Biochemist: The target is an HPt domain-containing protein from Rhizobiales bacterium UBA3134: MEYSMIELDVLDRNTFGDRQLRDEVLGLFRQQSLELMARLEATTSATDWKISAHKLKGSALGIGAQTVAQLAAQVEQAFFSDNLSSRDAALAPLRRAVEATNREISGLLA

The starting nanobody, numbered sequentially along its chain, is: EVQLVESGGGLVQAGGSLRLSCAASGFTFGPIVMTWYRQAPGKEREWVAAIKDDGRTKYADSVKGRFTISRDNSKNTVYLQMNSLKPEDTAVYYCNVFLRRRGEIEGYYWGQGTQVTVSS

Structural biologist: All structures and binding effects here are computed, not measured.

Biochemist: Relative to the starting nanobody, our first parent, is R56L+K58F predicted to bind tighter or looser?

Structural biologist: Far looser. In the parent, both CDR2 residues lie against target Phe16, and Arg56 hydrogen-bonds to its backbone. Leucine cannot make that bond, but the variant has no reliable pose, so neither mutation can be singled out.

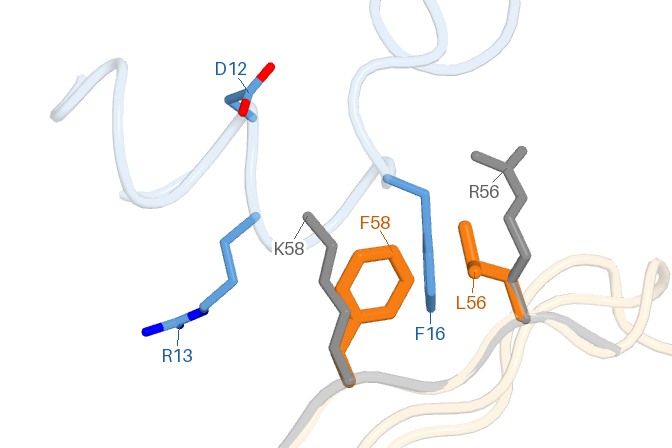
R56L+K58F on the parent's pose near target Asp12, Arg13 and Phe16, with old side chains gray, new ones orange and target residues blue. These views use one predicted model apiece and draw its polar contacts as dashes; the text goes by what most predictions agree on, which may be fewer bonds.

Biochemist: Is K52W predicted to bind more tightly than the parent?

Structural biologist: No, much less tightly. Lys52 in CDR2 rests on target Phe16 and forms a salt bridge with target Asp18. Tryptophan removes the charge and may be too bulky here; no dependable pose emerges.

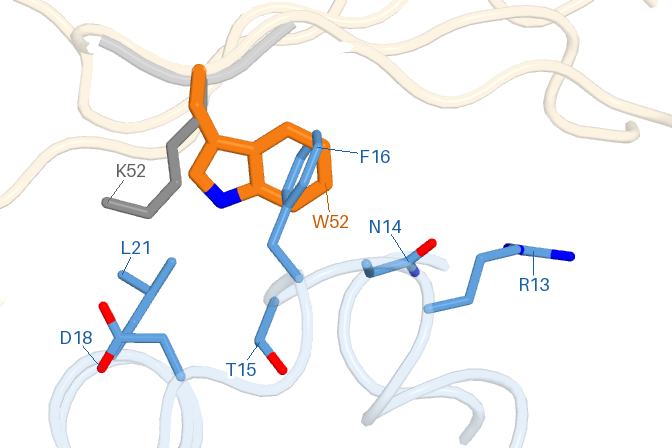
K52W on the parent's pose, near target Phe16, Asp18 and Leu21.

Biochemist: Is the computed effect of R56T+L99F on affinity positive, negative or null?

Structural biologist: Negative. Thr56 still touches target Phe16 but lacks arginine's backbone hydrogen bond, perhaps for want of reach. In CDR3, Leu99 only grazed target Leu28, and Phe99 finds no lasting contact. Either change could be responsible.

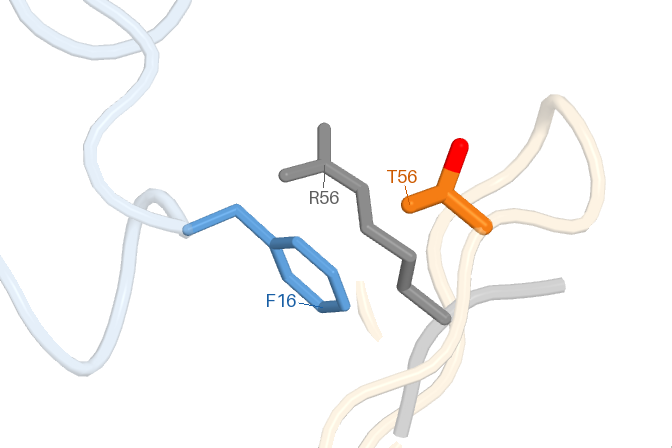
R56T beside target Phe16.

Biochemist: Does K58F+G107I come out tighter or looser?

Structural biologist: Far looser in the prediction, with no trustworthy pose. Phenylalanine again replaces the lysine against target Phe16, while isoleucine adds bulk to a CDR3 glycine skimming target Leu28 and Gln32. Phe58 is suspect, having appeared in both poorly predicted pairs, but it is never tested alone.

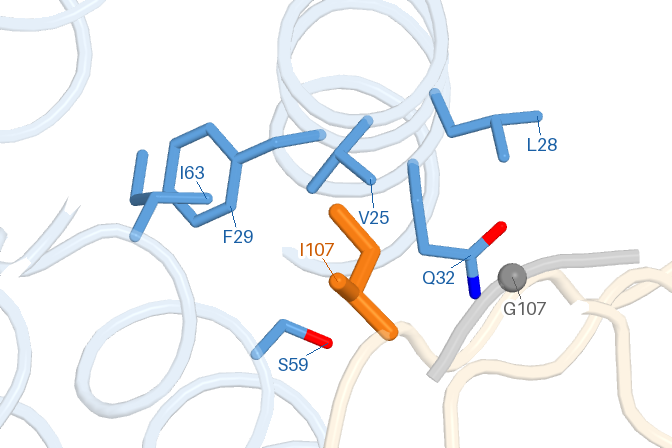
G107I near target Leu28, Phe29 and Gln32.

Biochemist: Should we expect I32V+I105P to bind more tightly?

Structural biologist: No, about as tightly. Ile32 in CDR1 loses its hold on target Leu21, and Ile105 in CDR3 its hold on target Leu28. The binder's Arg100 and Glu106 take over those surfaces, and its Lys58 pairs with target Asp12, which may compensate. The parent stays.

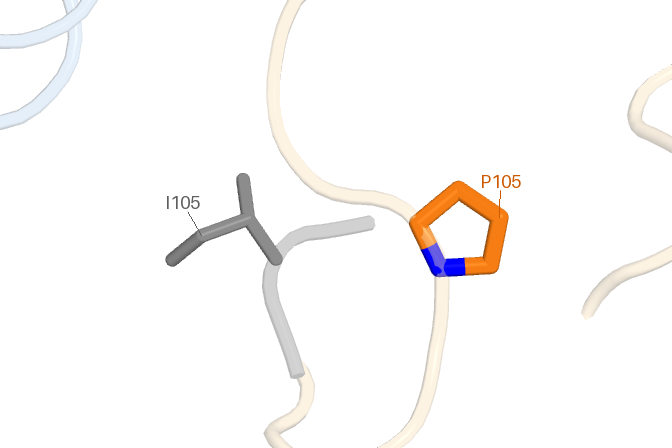
I105P, with the old binder laid onto the new pose.

Biochemist: What is the predicted effect of T57F?

Structural biologist: Essentially null. This CDR2 position only brushes target Phe16, whether it holds threonine or phenylalanine, so the ring apparently adds no useful packing. We keep threonine.

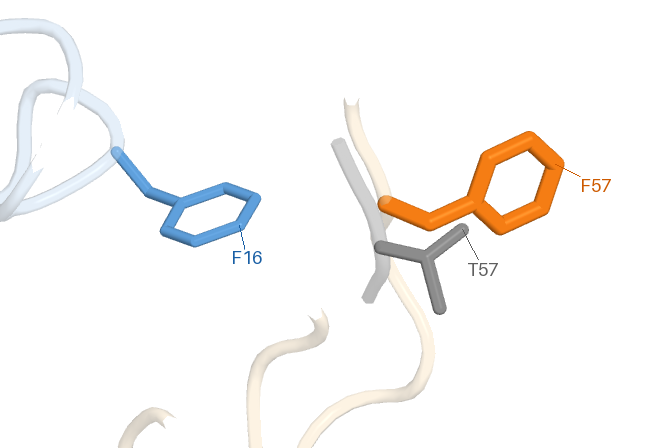
T57F near target Phe16.

Biochemist: Is F98V modelled as a tighter or a looser binder?

Structural biologist: Looser. Phe98 in CDR3 covers a hydrophobic patch formed by target Leu21, Val25 and Leu28. Valine only just reaches the first two. It is still nonpolar, so the loss suggests that size matters here.

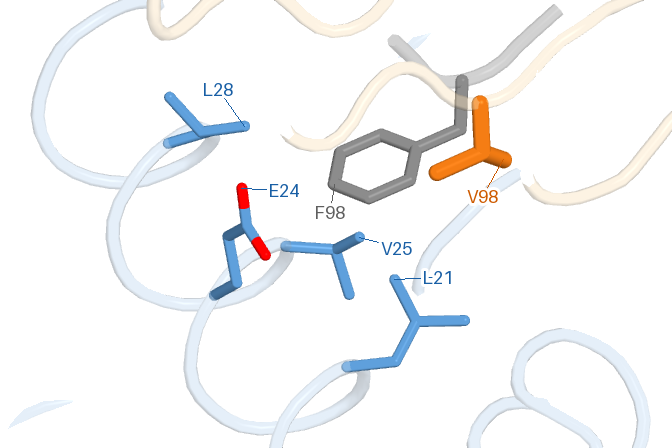
F98V facing target Leu21, Glu24, Val25 and Leu28.

Biochemist: Does V33T+L99K bind more tightly in the prediction?

Structural biologist: No, less tightly. Thr33 in CDR1 keeps valine's contact with target Phe16 but brings a hydroxyl to a nonpolar contact, and Lys99 loses leucine's light touch on target Leu28. The binder's Lys52 salt bridge and Arg56 hydrogen bond also disappear. The two mutations' effects cannot be separated.

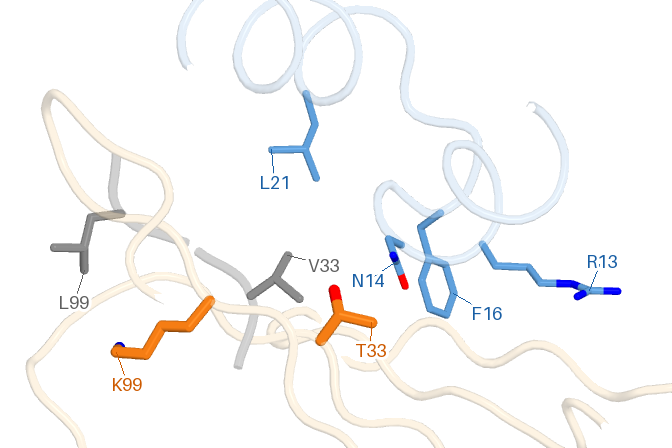
V33T+L99K, with target Arg13, Asn14, Phe16 and Leu21.

Biochemist: Is the computed effect of K58N+Y108Q positive, negative or null?

Structural biologist: Positive, so this becomes the parent. Asn58 stays against target Phe16 and adds a hydrogen bond to the backbone of target Arg13, a job suited to its short amide. Gln108 in CDR3 gives up tyrosine's packing on target Ser59 and Gly62 and its bond to the Gly62 backbone.

Elsewhere, binder Thr35 gains a hydrogen bond to target Asn14, and binder Glu44 one to target Gln70, while Lys52 releases target Asp18. Asn58 is a plausible source of the gain, but the credit belongs to the pair.

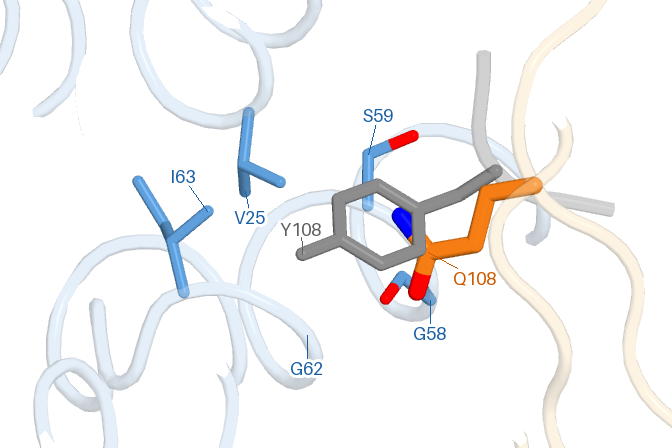
Y108Q near target Gly58, Ser59 and Gly62.

Biochemist: Against this new parent, is R56W predicted to be tighter or looser?

Structural biologist: Far looser. Arginine's packing and backbone hydrogen bond at target Phe16 give way to tryptophan lying against target Asp18. The binder's Lys52 regains its salt bridge, evidently to little avail. With the leucine and threonine variants, this suggests arginine's long, flexible, polar side chain fits best.

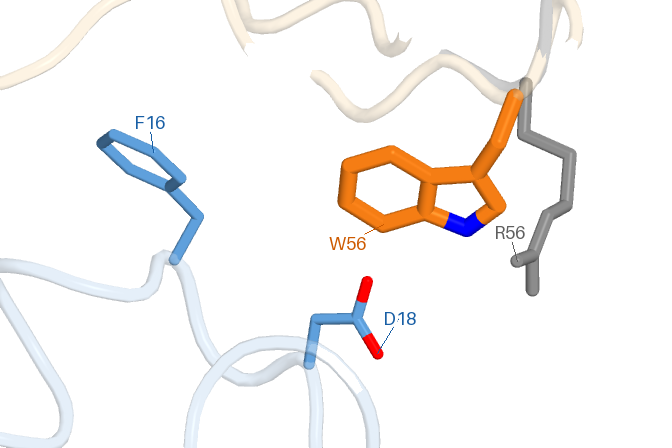
R56W near target Phe16 and Asp18, with the old binder laid onto the new pose.

Biochemist: Is R100Y expected to bind more tightly?

Structural biologist: No, much less tightly. In this parent, Arg100 of CDR3 forms a salt bridge with target Glu24. Tyrosine settles on target Leu21 and Val25 instead, the pose shifts, and binder Thr35 and Tyr37 lose their hydrogen bonds to target Asn14. The new hydrophobic contact seems to cost good ones elsewhere.

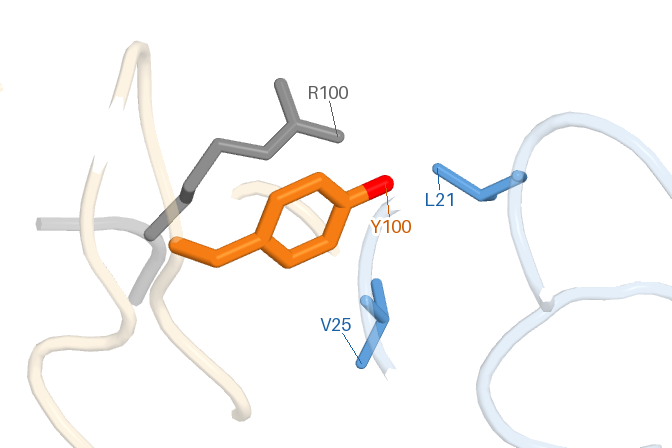
R100Y beside target Leu21 and Val25, with the old binder laid onto the new pose.

Biochemist: What effect on affinity is computed for F98N+R100H?

Structural biologist: Strongly negative, with no credible pose. The pair removes the ring lying on target Val25, Leu28 and Gly62, along with the arginine paired with target Glu24. Small, polar asparagine probably suits that hydrophobic patch poorly, though histidine may share the blame.

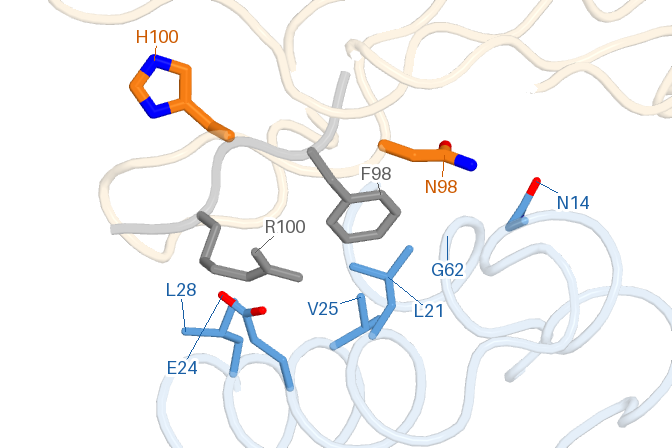
F98N+R100H, with target Glu24, Val25, Leu28 and Gly62.

Biochemist: Is V33P+Q108S a tighter or a looser binder in the model?

Structural biologist: Far looser, and its placement is uncertain. Val33 sat against target Phe16, whereas Gln108 only skirted the region around target Ser59. Proline might distort the binder's backbone at position 33, but the pair doesn't isolate that.

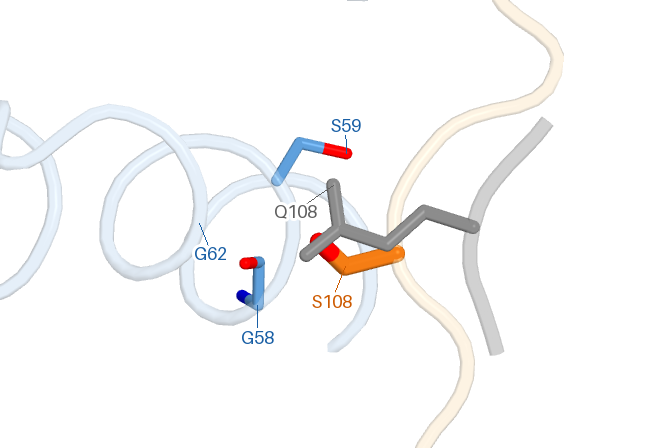
Q108S on the parent's pose, near target Gly58, Ser59 and Gly62.

Biochemist: Is K52M+G107S predicted to bind more tightly?

Structural biologist: No, less tightly. Met52 contacts target Asp18 where lysine contacted target Phe16, and Ser107 loses glycine's faint contacts with target Leu28 and Gln32. The binder shifts, again breaking the Thr35 and Tyr37 hydrogen bonds to target Asn14. This parent's Lys52 has no salt bridge, so losing one cannot be the explanation.

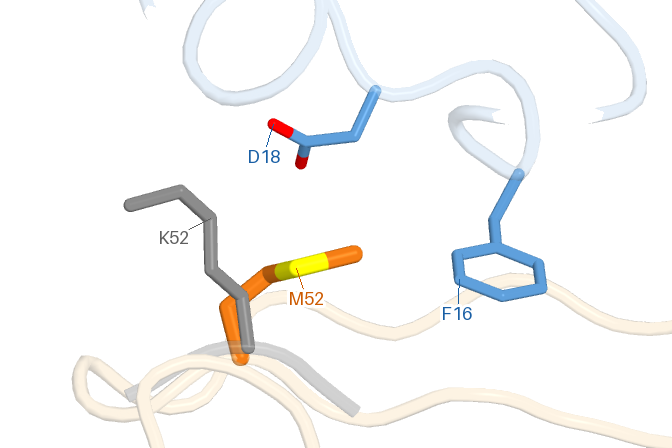
K52M near target Phe16 and Asp18, with the old binder laid onto the new pose.

Biochemist: Is the modelled effect of N58I positive, negative or null?

Structural biologist: Strongly negative. Isoleucine lies against target Arg13 and Phe16, but its side chain cannot hydrogen-bond to the Arg13 backbone. Binder Thr35 also loses its bond to target Asn14. This single mutation suggests that packing cannot replace asparagine's polar contact.

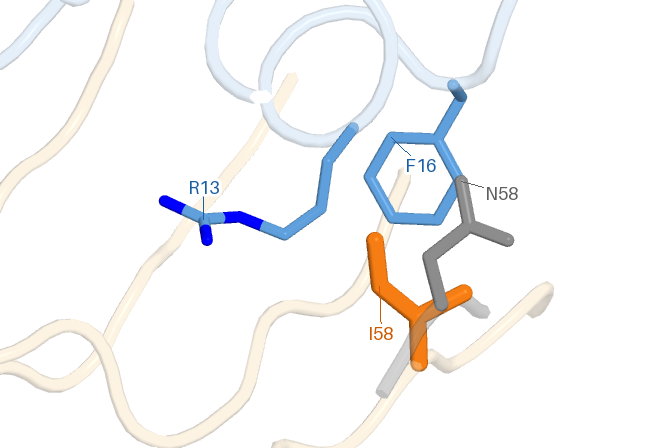
N58I beside target Arg13 and Phe16.

Biochemist: Is F98Y+E104G predicted to be tighter or looser than the parent?

Structural biologist: Tighter, and both mutations carry forward. Tyr98 keeps a ring on target Val25 and Leu28 and adds a hydroxyl. Glu104 in CDR3 had no stable contact, while Gly104 lightly touches target Glu24; removing a negative charge near that acid may help. The gain comes despite losing the salt bridge from binder Arg100 to target Glu24, and neither mutation can claim it alone.

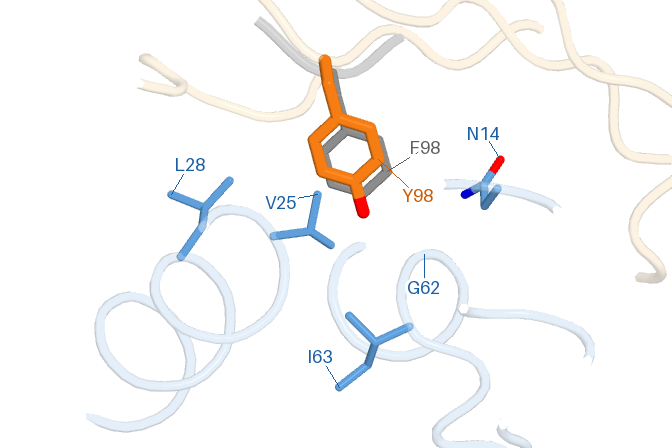
F98Y near target Val25, Leu28 and Gly62.

Biochemist: Is V33I expected to bind more tightly than that parent?

Structural biologist: Yes, more tightly, so it is kept. Valine touched target Phe16, whereas the longer isoleucine meets target Leu21, a good match of nonpolar side chains. The framework adjusts too: binder Trp47 gains contact with target Val10, and binder Arg45 forms a backbone hydrogen bond with target Gln66 and no longer sits near the like-charged target Lys57. Binder Glu44 does approach the acidic target Glu7, but the overall fit appears better.

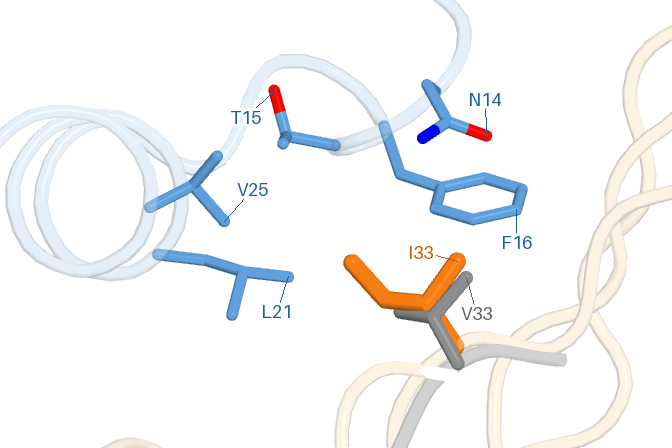
V33I with target Phe16, Leu21 and Val25.

Biochemist: What is the predicted effect of A50L+N58Q?

Structural biologist: Strongly negative, with no reliable pose. Ala50 in CDR2 fits against target Asn14 and Phe16, where leucine may be too large. Glutamine keeps Asn58's amide but lengthens its reach, possibly spoiling the bond to the target's Arg13 backbone. Either could account for it.

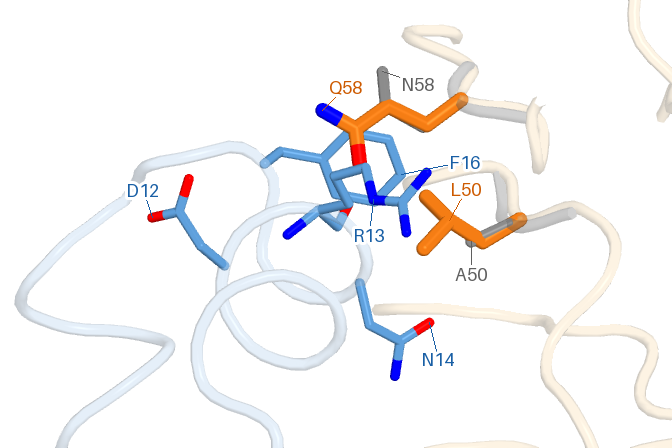
A50L+N58Q on the parent's pose, near target Arg13, Asn14 and Phe16.

Biochemist: Which design is best overall?

Structural biologist: The one carrying V33I+K58N+F98Y+E104G+Y108Q. It has a confidently modelled interface and is predicted to bind far better than the start: EVQLVESGGGLVQAGGSLRLSCAASGFTFGPIIMTWYRQAPGKEREWVAAIKDDGRTNYADSVKGRFTISRDNSKNTVYLQMNSLKPEDTAVYYCNVYLRRRGGIEGQYWGQGTQVTVSS

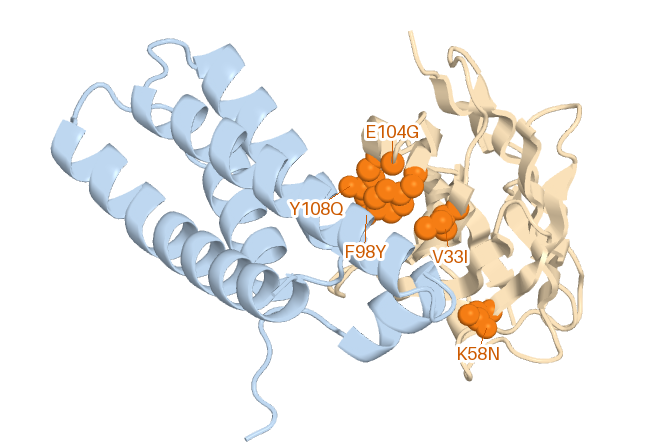
The final complex, with the target pale blue, the binder pale orange and the side chains that differ from the start as orange spheres.

Biochemist: What does this target want from a binder?

Structural biologist: Around target Arg13, Asn14 and Phe16, the predictions favor a close fit with well-placed hydrogen bonds. On the binder, that means a small Ala50, long Lys52 and Arg56 side chains against the ring, and Asn58 bonding to the target backbone, with Thr35 and Trp47 bonding to target Asn14.

For target Leu21, Val25 and Leu28, they favor nonpolar cover: isoleucine at binder position 33, supported by Ile32 and Ile105, and an aromatic ring at 98. In the final model, Tyr98 also hydrogen-bonds to the backbone of target Gly62, while framework Arg45 and Trp110 rest on target Leu61.

They disfavor tryptophan at binder positions 52 or 56, a hydrophobic residue at 58, a small one at 98 and tyrosine at 100. Salt bridges to target Asp18 and Glu24 appear dispensable, whereas variants that lose hydrogen bonds to target Asn14 are consistently predicted to bind less well.